# Antibody Fv designs against a Godonkavirus DNA binding protein

The target was a DNA binding protein from Godonkavirus.

Target sequence: MSDEVEMGTTLPDGTVVKFGTFNDDTGEMNVDVEAFKAACEERDRQVDEFMESPMYKDLIASIEAHKEGGK

Starting Fv, with the heavy chain (HC) and light chain (LC) each numbered sequentially: VH: QVQLVQSGGGLVQPGGSLRVSCAASGFTSSKYSMDWVRQAPGKGFEWVGRSRKKSKNYTTEYAASVRGRFTISRHTSEDLLYLELNTVKTEDTAVYFCARGAQYRLVSNRPERLQGIWGQGTMVTVSS VL: DIQMTQSPSSVSASVGDRVIITCRASQGIDFNLAWYQQKPGRAPRLLIYDVMSLQSGVPSRFSGRGSGTEFTLTINSLQPEDFATYYCQQFGNLPLTFGGGTKVEIK

Structure prediction before any mutation:
């Protein structure tokens, strides 16, 4: 009861999402599978959004330009 | 700053004995389970054993490969964890790491997150 | 004992590539799965615990997924500092057991 801790993660945008509990004394997990799936999907959405951003694409293009300078 | 600092180790002959130490800094080690994990040169990891936290009376568990030969203990007043290797074999040659294991899972909206903290490793070489 | 089978054993990749590393447990481990990064001569660094939870200070390009017996670590855009060996580890049962490792090398 007093040994329960929350299970969750920090998303790329810095928000914390929760998907279960863990009993620190007994070691028992109680995972909300739907919350877990939703966290994975939102994490994936945020990662995909970043990789499609103009900022990321400019970074990749800059890296490629530096490689060509050596040839 | 939270860290584990290891000492001891070195060269030992088969059948000999040696002690590796692990000092906790920046946290109270008695509140955590502490593990020993080893890595033979060029190989993966093998869990060696565990000392449970003070509320579990520091009880210990060992891998079958070392049970009866190795002893894990603590110096409670100094936040030290020990691994005593006895009756060593050449297959005990490895880097030995102490770790505050992943047993403690904390998710923080304000409190601290679970931290997997490892010492820097100590080489033990068993060679005749 | 729970055996952890990791694949591939190595991968050659370029900066910006997506890298996927797979880990299979010989029996169900629920969500008791962690991923570590290790560079030569150093202690391993915890990246992910509870399958998908990022350790503090780990960049969001690392993502974990899976449940039960099958798990993956994805590096969504490989950076120069990511060339290392990666290990999965189950922590649901003693003895704690590790995958054999995946070395990520520069192409």
């Amino acid at each position: 009861m007093s040994d329960e801790v929350e299970m969750g993660t920090t998303l790329p945008d810095g928000t914390v999402v929760k998907f279960g509990t863990f009993n620190d004394d007994t070691g028992e997990m109680n995972v909300d599978v739907e919350a877990f799936k939703a966290a994975c999907e939102e994490r994936d959405r945020q990662v995909d959004e970043f990789m499609e951003s103009p900022m990321y694409k400019d970074l990749i293009a800059s890296i490629e330009a530096h490689k060509e300078g050596g040839k | 700053q939270v860290q584990l600092v290891q000492s001891g180790g070195g060269l030992v002959q088969p059948g000999g004995s040696l002690r590796v130490s692990c000092a906790a800094s920046g946290f109270t080690s008695s509140k955590y389970s502490m593990d020993w994990v080893r890595q033979a040169p060029g190989k993966g990891f093998e869990w060696v054993g565990r000392s449970r936290k003070k509320s579990k009376n520091y009880t210990t568990e060992y891998a079958a490969s070392v049970r009866g030969r190795f002893t894990i203990s603590r110096h409670t007043s100094e936040d030290l964890l020990y691994l005593e290797l006895n009756t060593v074999k050449t297959e005990d040659t490895a880097v030995y790491f102490c770790a505050r294991g992943a047993q403690y899972r904390l998710v923080s909206n304000r409190p601290e997150r679970l931290q997997g903290i490892w010492g820097q490793g100590t080489m033990v070489t068993v060679s005749s | 004992d729970i055996q952890m089978t990791q694949s591939p054993s190595s991968v050659s990749a370029s900066v910006g590539d997506r890298v996927i590393i797979t880990c299979r447990a010989s029996q169900g481990i629920d969500f008791n799965l962690a991923w570590y990064q290790q560079k030569p001569g150093r202690a391993p660094r915890l990246l992910i615990y509870d399958v998908m939870s990022l350790q503090s200070g780990v960049p969001s390009r690392f993502s974990g997924r899976g449940s039960g017996t099958e798990f993956t670590l994805t590096i969504n855009s490989l950076q120069p500092e990511d060339f290392a060996t990666y290990y999965c580890q189950q922590f649901g049962n003693l003895p704690l057991t590790f995958g054999g490792g995946t070395k990520v090398e520069i192409k």

All structures and all effects of sequence changes were inferred from computational predictions, and none was measured.

## CDR-L1 and CDR-L2 at the target strands

What LC N32F did to predicted binding was weaken it sharply. In the starting design, LC Asn32 of CDR-L1 lay against target Met29, whereas the phenylalanine candidate could not be placed on the target with confidence. An aromatic ring can suit a methionine neighbor, so its shape or lack of a polar group may have been the problem. The starting design remained the current lead.

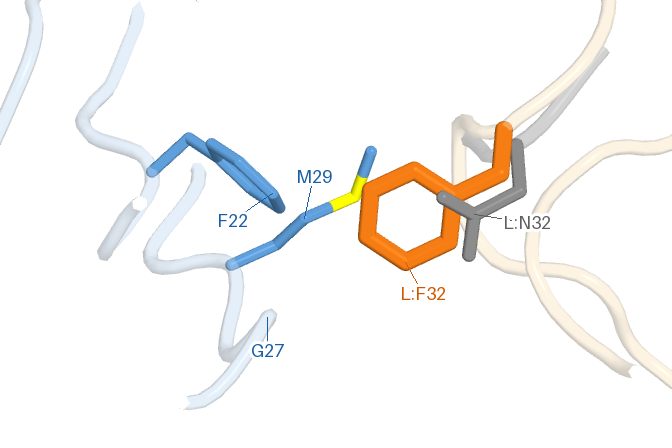
LC N32F laid onto the earlier pose near target Phe22, Gly27 and Met29, with the old side chain gray, the new one orange and target residues blue. Only one of the repeated predictions is pictured each time, with dashes for its possible hydrogen bonds; the text goes by what most predictions agree on, which may be fewer bonds.

Under LC S53A, the predicted affinity moved steeply downward. LC Ser53 of CDR-L2 had formed a hydrogen bond with the backbone of target Gly8, and the alanine candidate had no reliable binding mode. Alanine lacks only the hydroxyl, which suggested that this bond helped to secure the loop against the target strand.

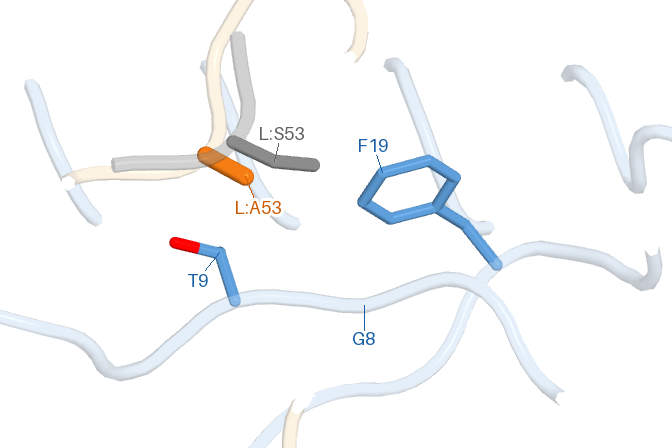
LC S53A beside target Gly8, Thr9 and Phe19.

The LC F31M variant was predicted to leave the binder far less able to bind the target. LC Phe31 of CDR-L1 had rested on a hydrophobic patch formed by target Met29, Val31 and Phe36. With methionine, the placement of the Fv became uncertain. Hydrophobicity alone was apparently insufficient, and a flexible chain may have covered the patch less well than a flat, rigid ring.

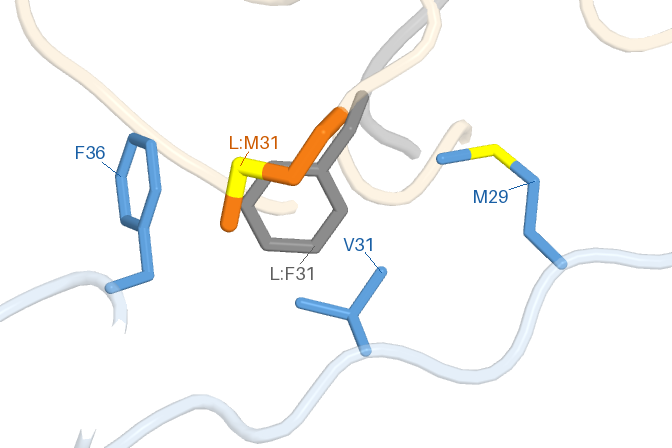
LC F31M beside target Met29, Val31 and Phe36.

## CDR-H3 and CDR-L2

HC R105I was predicted to weaken binding greatly. HC Arg105 of CDR-H3 had only grazed target Val5, and isoleucine, although a plausible partner for valine, yielded no dependable complex. So slight an original contact did not explain the size of the loss.

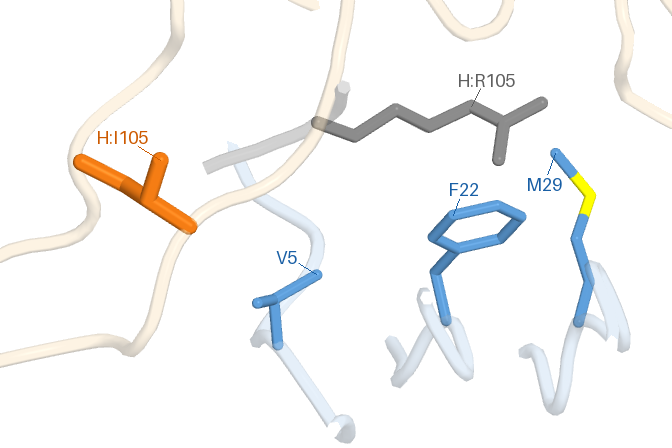
HC R105I laid onto the earlier pose near target Val5, Phe22 and Met29.

With LC S53P, the computed affinity fell a long way. No convincing arrangement replaced the one in which LC Ser53 bonded to the backbone of target Gly8. Proline removes the hydroxyl and the backbone NH and also restricts the loop. Because alanine had fared poorly too, the missing hydroxyl was the simplest shared explanation.

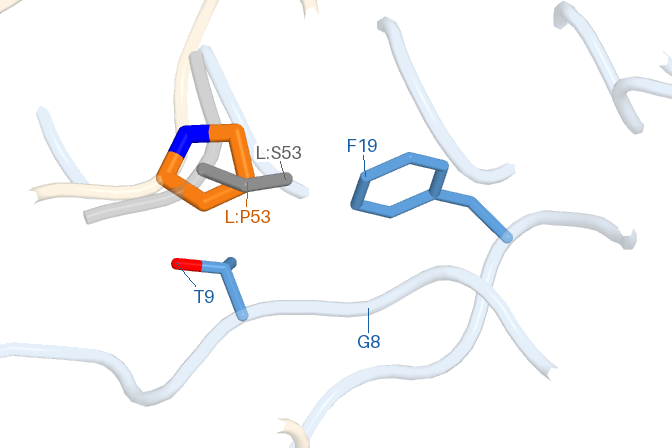
LC S53P beside target Gly8, Thr9 and Phe19.

The HC R113G variant was expected to be much less able to bind the target. HC Arg113 of CDR-H3 had made no consistent target contact, yet the glycine candidate lacked a well-defined position on the target. The contacts offered no explanation, although glycine could have loosened the loop.

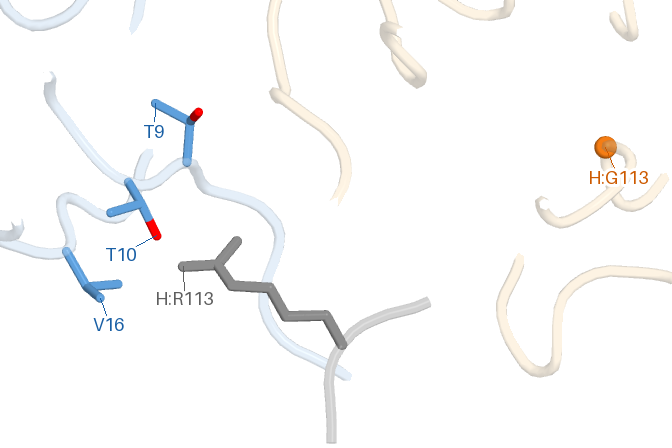
HC R113G laid onto the earlier pose near target Thr9, Thr10 and Val16.

What LC M52K did to modelled binding was weaken it severely. LC Met52 of CDR-L2 had nestled between target strand residues Thr9 and Phe19 and helix residues Phe36, Ala39 and Cys40. The lysine candidate gave no trustworthy model of the complex. Lysine is similarly long and flexible, but burying its charge in this mostly nonpolar pocket would probably be costly.

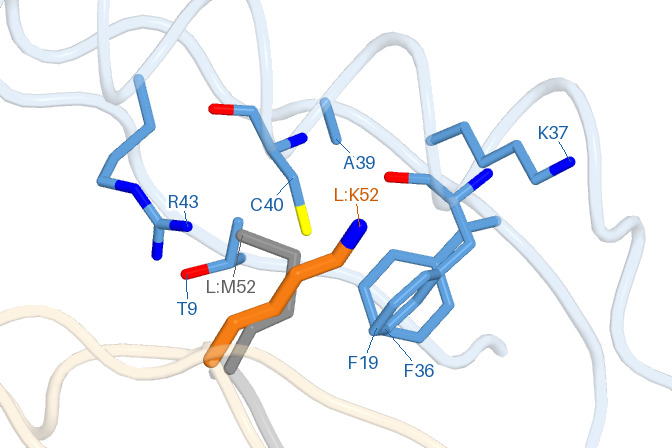
LC M52K laid onto the earlier pose among target Thr9, Phe19, Phe36, Ala39 and Cys40, with Lys37 and Arg43 nearby.

## HC positions 104 and 105

Under HC Y104F, the expected affinity dropped markedly. HC Tyr104 of CDR-H3 had made only marginal contact with target Asp24, and with phenylalanine the Fv could not be located reliably. The edit removed the side chain's only polar group, but the faint contact did not establish why that mattered.

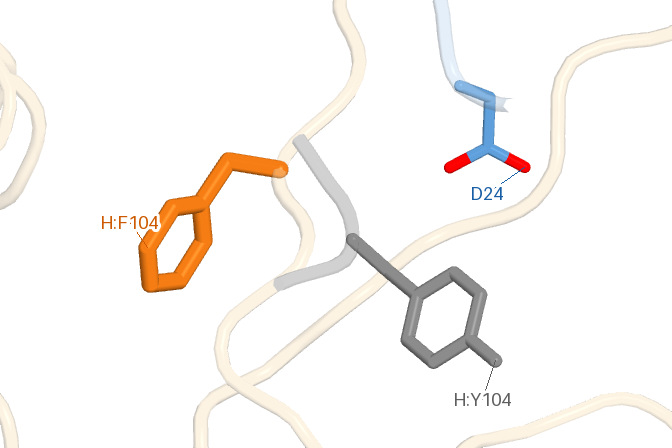
HC Y104F laid onto the earlier pose near target Asp24.

The HC R105G variant was predicted to be far less capable of binding. Removing the side chain that had brushed target Val5 left the binding mode unresolved. Since both isoleucine and glycine fared badly, HC Arg105 may have contributed through its charge or by shaping CDR-H3, though its contacts showed neither role.

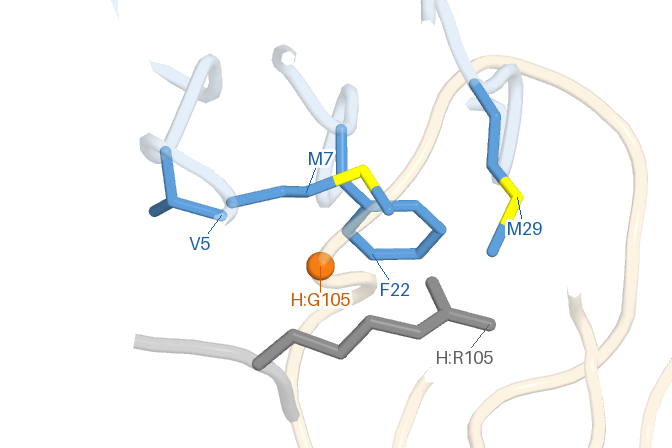
HC R105G laid onto the earlier pose near target Val5, Met7, Phe22 and Met29.

What HC Y104R did to predicted binding was strengthen it. Where tyrosine had skimmed target Asp24, HC Arg104 lay against target Met7 and Phe22. Arginine has a long aliphatic stem and a flat, charged guanidinium group, which can pair well with sulfur-containing and aromatic side chains while staying partly solvated. That combination probably suited this surface, and the gain came even though LC Asn32 drew back from target Met29. This candidate became the current lead.

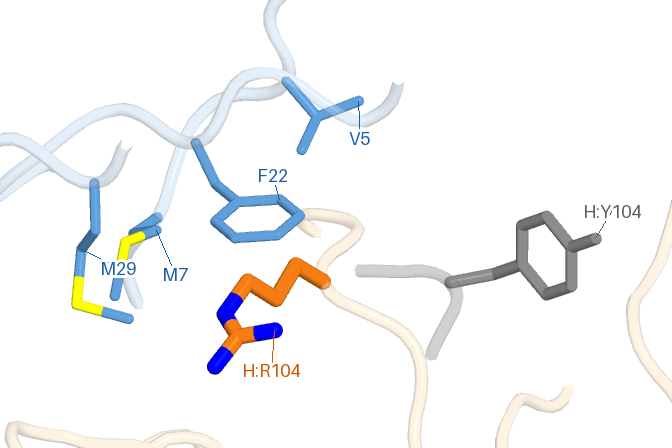
HC Y104R near target Val5, Met7, Phe22 and Met29, with the old binder laid onto the new pose.

Under HC R104K, the modelled affinity moved far below that of the current lead. Lysine gave up the arginine's contacts with target Met7 and Phe22 and only grazed target Val5 and Met29. The Fv shifted, bringing HC Lys56 against target Asp25 but breaking the hydrogen bond between LC Ser77 and target Tyr56. Positive charge was evidently not enough, which pointed to the reach or flat shape of the guanidinium group. HC Arg104 was retained.

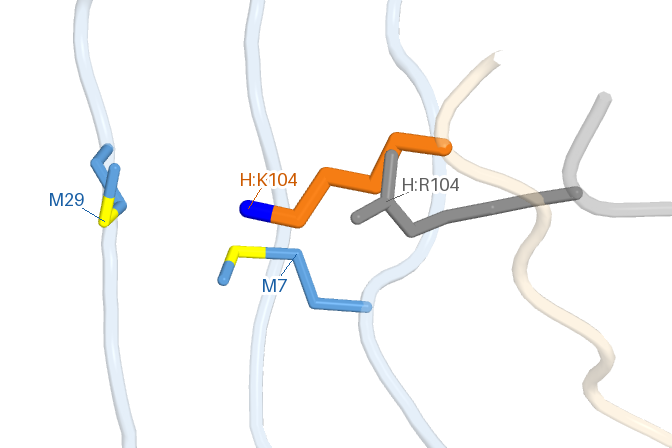
HC R104K near target Met7 and Met29, with the old binder laid onto the new pose.

## The surface around target Phe22 and Met29

The LC N32R variant was predicted to leave the binder better able to bind the target. In the current lead, LC Asn32 had scarcely reached target Met29. Arginine lay along that methionine and formed a hydrogen bond with the backbone of target Gly27, so it plausibly served the site with both a nonpolar stem and a polar tip.

Nearby, LC Phe91 gained contact with target Met29 as LC Phe31 lost it, and HC Arg104 now met target Val5 and Phe22. The salt bridge between HC Lys53 and target Asp24 was lost. This candidate, carrying HC Y104R + LC N32R, became the current lead.

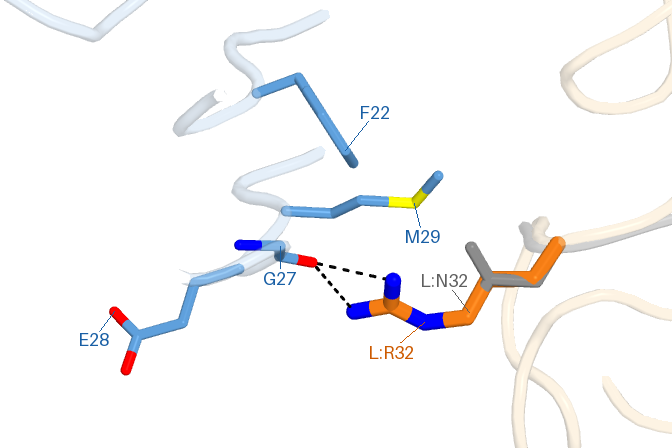
LC N32R beside target Phe22, Gly27, Glu28 and Met29.

HC R104F was computed to weaken binding drastically. The arginine's contacts with target Val5 and Phe22 gave way to a complex too uncertain to interpret. Phenylalanine had now fared poorly here in both backgrounds, suggesting that a flat hydrophobic group could not stand in for arginine, despite the nonpolar neighbors.

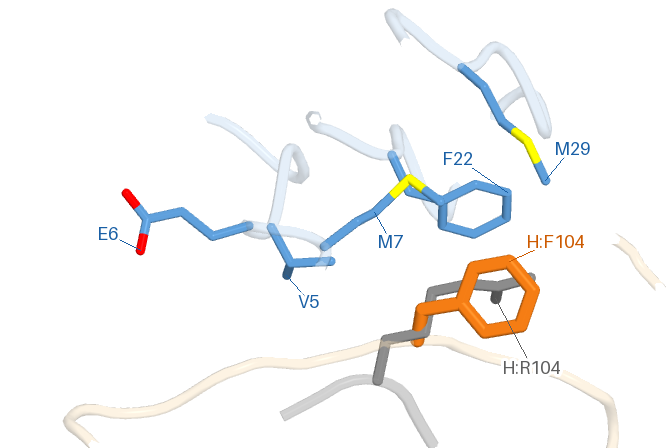
HC R104F beside target Val5, Glu6, Met7, Phe22 and Met29.

With LC R32M, the predicted affinity declined steeply, and no credible binding mode emerged. Methionine could in principle mimic the arginine stem against target Met29, but its side chain cannot donate a hydrogen bond to the backbone of target Gly27. Together with the phenylalanine and asparagine results, this implied that the position favored a polar side chain, preferably a long one.

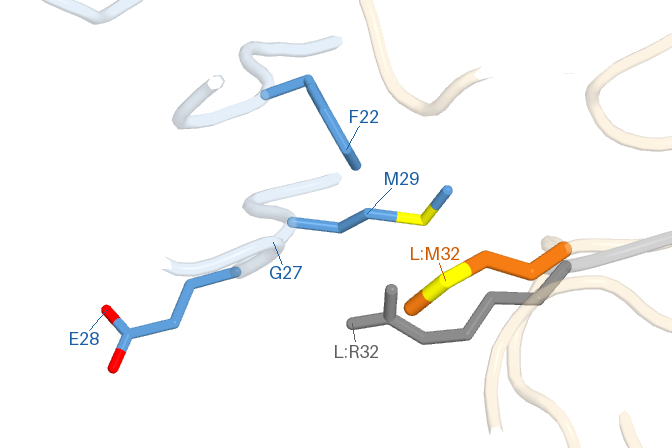
LC R32M laid onto the earlier pose near target Phe22, Gly27, Glu28 and Met29.

## The target's Asp24 loop and Met7 strand

The HC K53N variant was expected to leave the binder much less able to engage the target. HC Lys53 of CDR-H2 had been only lightly in touch with target Asp24, and asparagine made no lasting contact. The Fv moved, so that HC Lys56 lost its hydrogen bond to the backbone of target Asp25 and HC Leu106 separated from target Glu6 and Gly8. Even without a salt bridge, the lysine's charge may have helped to orient the HC toward this acidic loop.

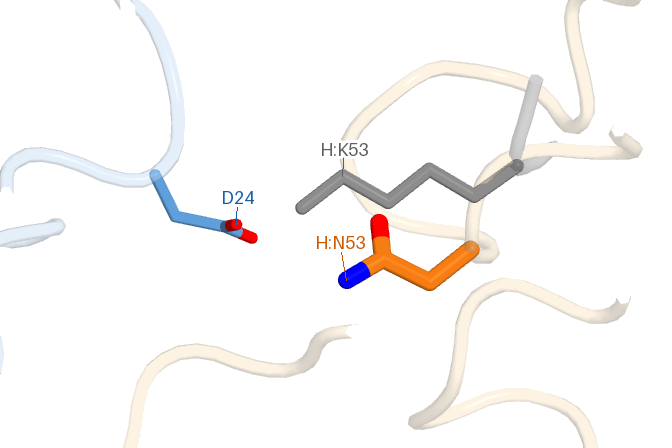
HC K53N beside target Asp24.

What HC R104Y did to predicted binding was weaken it greatly. The restored tyrosine kept the arginine's contacts with target Val5 and Phe22 and added target Met7. HC Gln103 also touched and hydrogen-bonded to target Asp24, and HC Pro111 reached target Gly8. However, HC Lys56 again lost its bond to the backbone of target Asp25, and HC Leu106 left target Glu6 and Gly8. The ring may have rearranged CDR-H3 at the expense of more valuable interactions, so that new contacts did not make a better candidate.

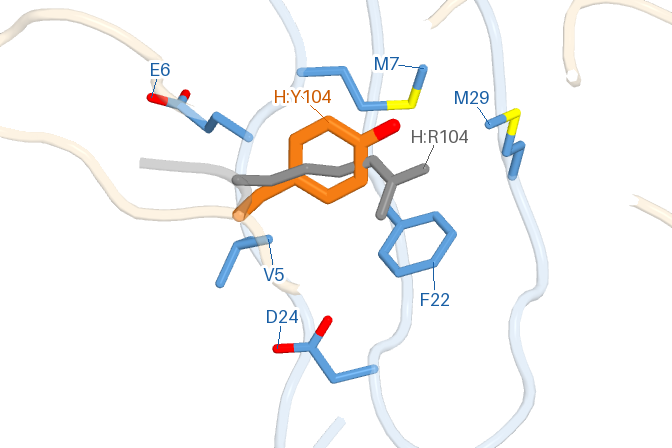
HC R104Y beside target Val5, Glu6, Met7, Phe22, Asp24 and Met29.

Under LC D50Q, the computed affinity moved sharply downward. LC Asp50 of CDR-L2 had sat against target Met7, whereas the glutamine candidate could not be positioned with any certainty. That contact did not explain a preference for aspartate, although its shorter length or its charge might have helped to organize the neighboring loops.

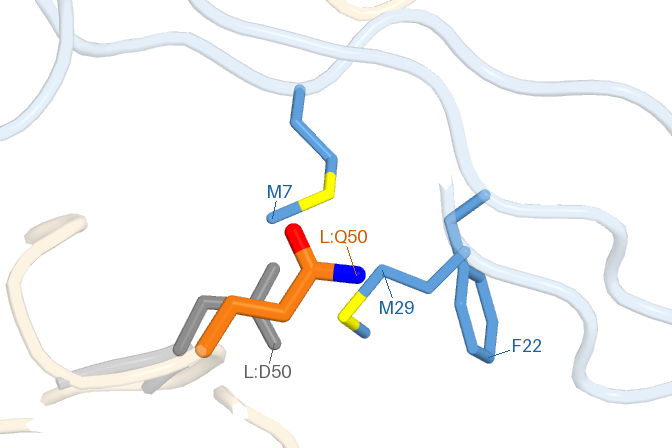
LC D50Q beside target Met7, Phe22 and Met29.

## The assembled complex

The best design overall carried HC Y104R + LC N32R. It was predicted to bind far better than the starting design, and its interface was modelled with confidence.

Final sequence: VH: QVQLVQSGGGLVQPGGSLRVSCAASGFTSSKYSMDWVRQAPGKGFEWVGRSRKKSKNYTTEYAASVRGRFTISRHTSEDLLYLELNTVKTEDTAVYFCARGAQRRLVSNRPERLQGIWGQGTMVTVSS VL: DIQMTQSPSSVSASVGDRVIITCRASQGIDFRLAWYQQKPGRAPRLLIYDVMSLQSGVPSRFSGRGSGTEFTLTINSLQPEDFATYYCQQFGNLPLTFGGGTKVEIK

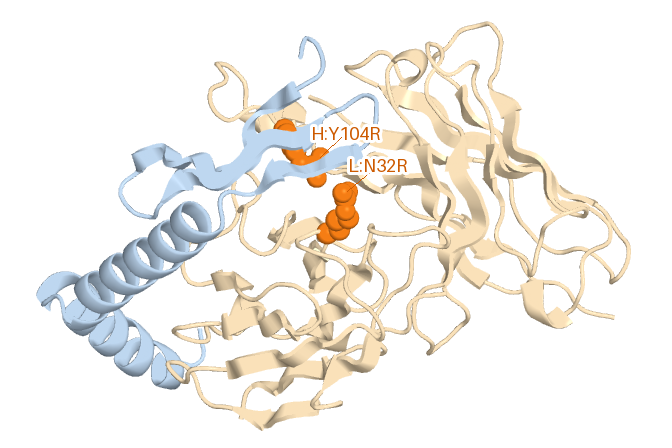
The whole final complex, with the target pale blue, the binder pale orange and the side chains that differ from the start as orange spheres.

## What the target favored in a binder

The predictions favored arginine at both HC 104 and LC 32, apparently because it combines reach, nonpolar surface and a polar tip. HC Arg104 lay against target Val5 and Phe22, where lysine, phenylalanine and tyrosine were all poorer. LC Arg32 spanned target Met29 and the Gly27 backbone, where asparagine was less effective and purely hydrophobic side chains fared badly.

Elsewhere on the LC, the models favored an aromatic ring at position 31 against target Val31 and Phe36, and an uncharged, hydrophobic methionine at position 52 in the pocket between strands and helix. They also preferred the serine hydroxyl at LC 53 for the target Gly8 backbone, and aspartate over glutamine at LC 50 beside target Met7.

Other parts of the modelled interface were never edited, so their side chain preferences remained untested. HC Leu106 covered target Glu6, Met7, Gly8, Val16 and Lys18, HC Lys56 formed a salt bridge with target Asp25, and the LC Leu54 backbone bonded to target Thr9. The LC framework also took part, with Ser63 and Gly64 at target Arg43, Arg65 at Asp44, Asn76 at Val47 and Ser77 at Tyr56.

The predictions argued against placing a charge in the LC 52 pocket, removing the hydrogen-bonding groups at LC 32 and LC 53, or displacing HC Lys56 and Leu106. They also favored keeping HC Lys53, Arg105 and Arg113, since every replacement tried was costly even though these residues made little or no direct contact.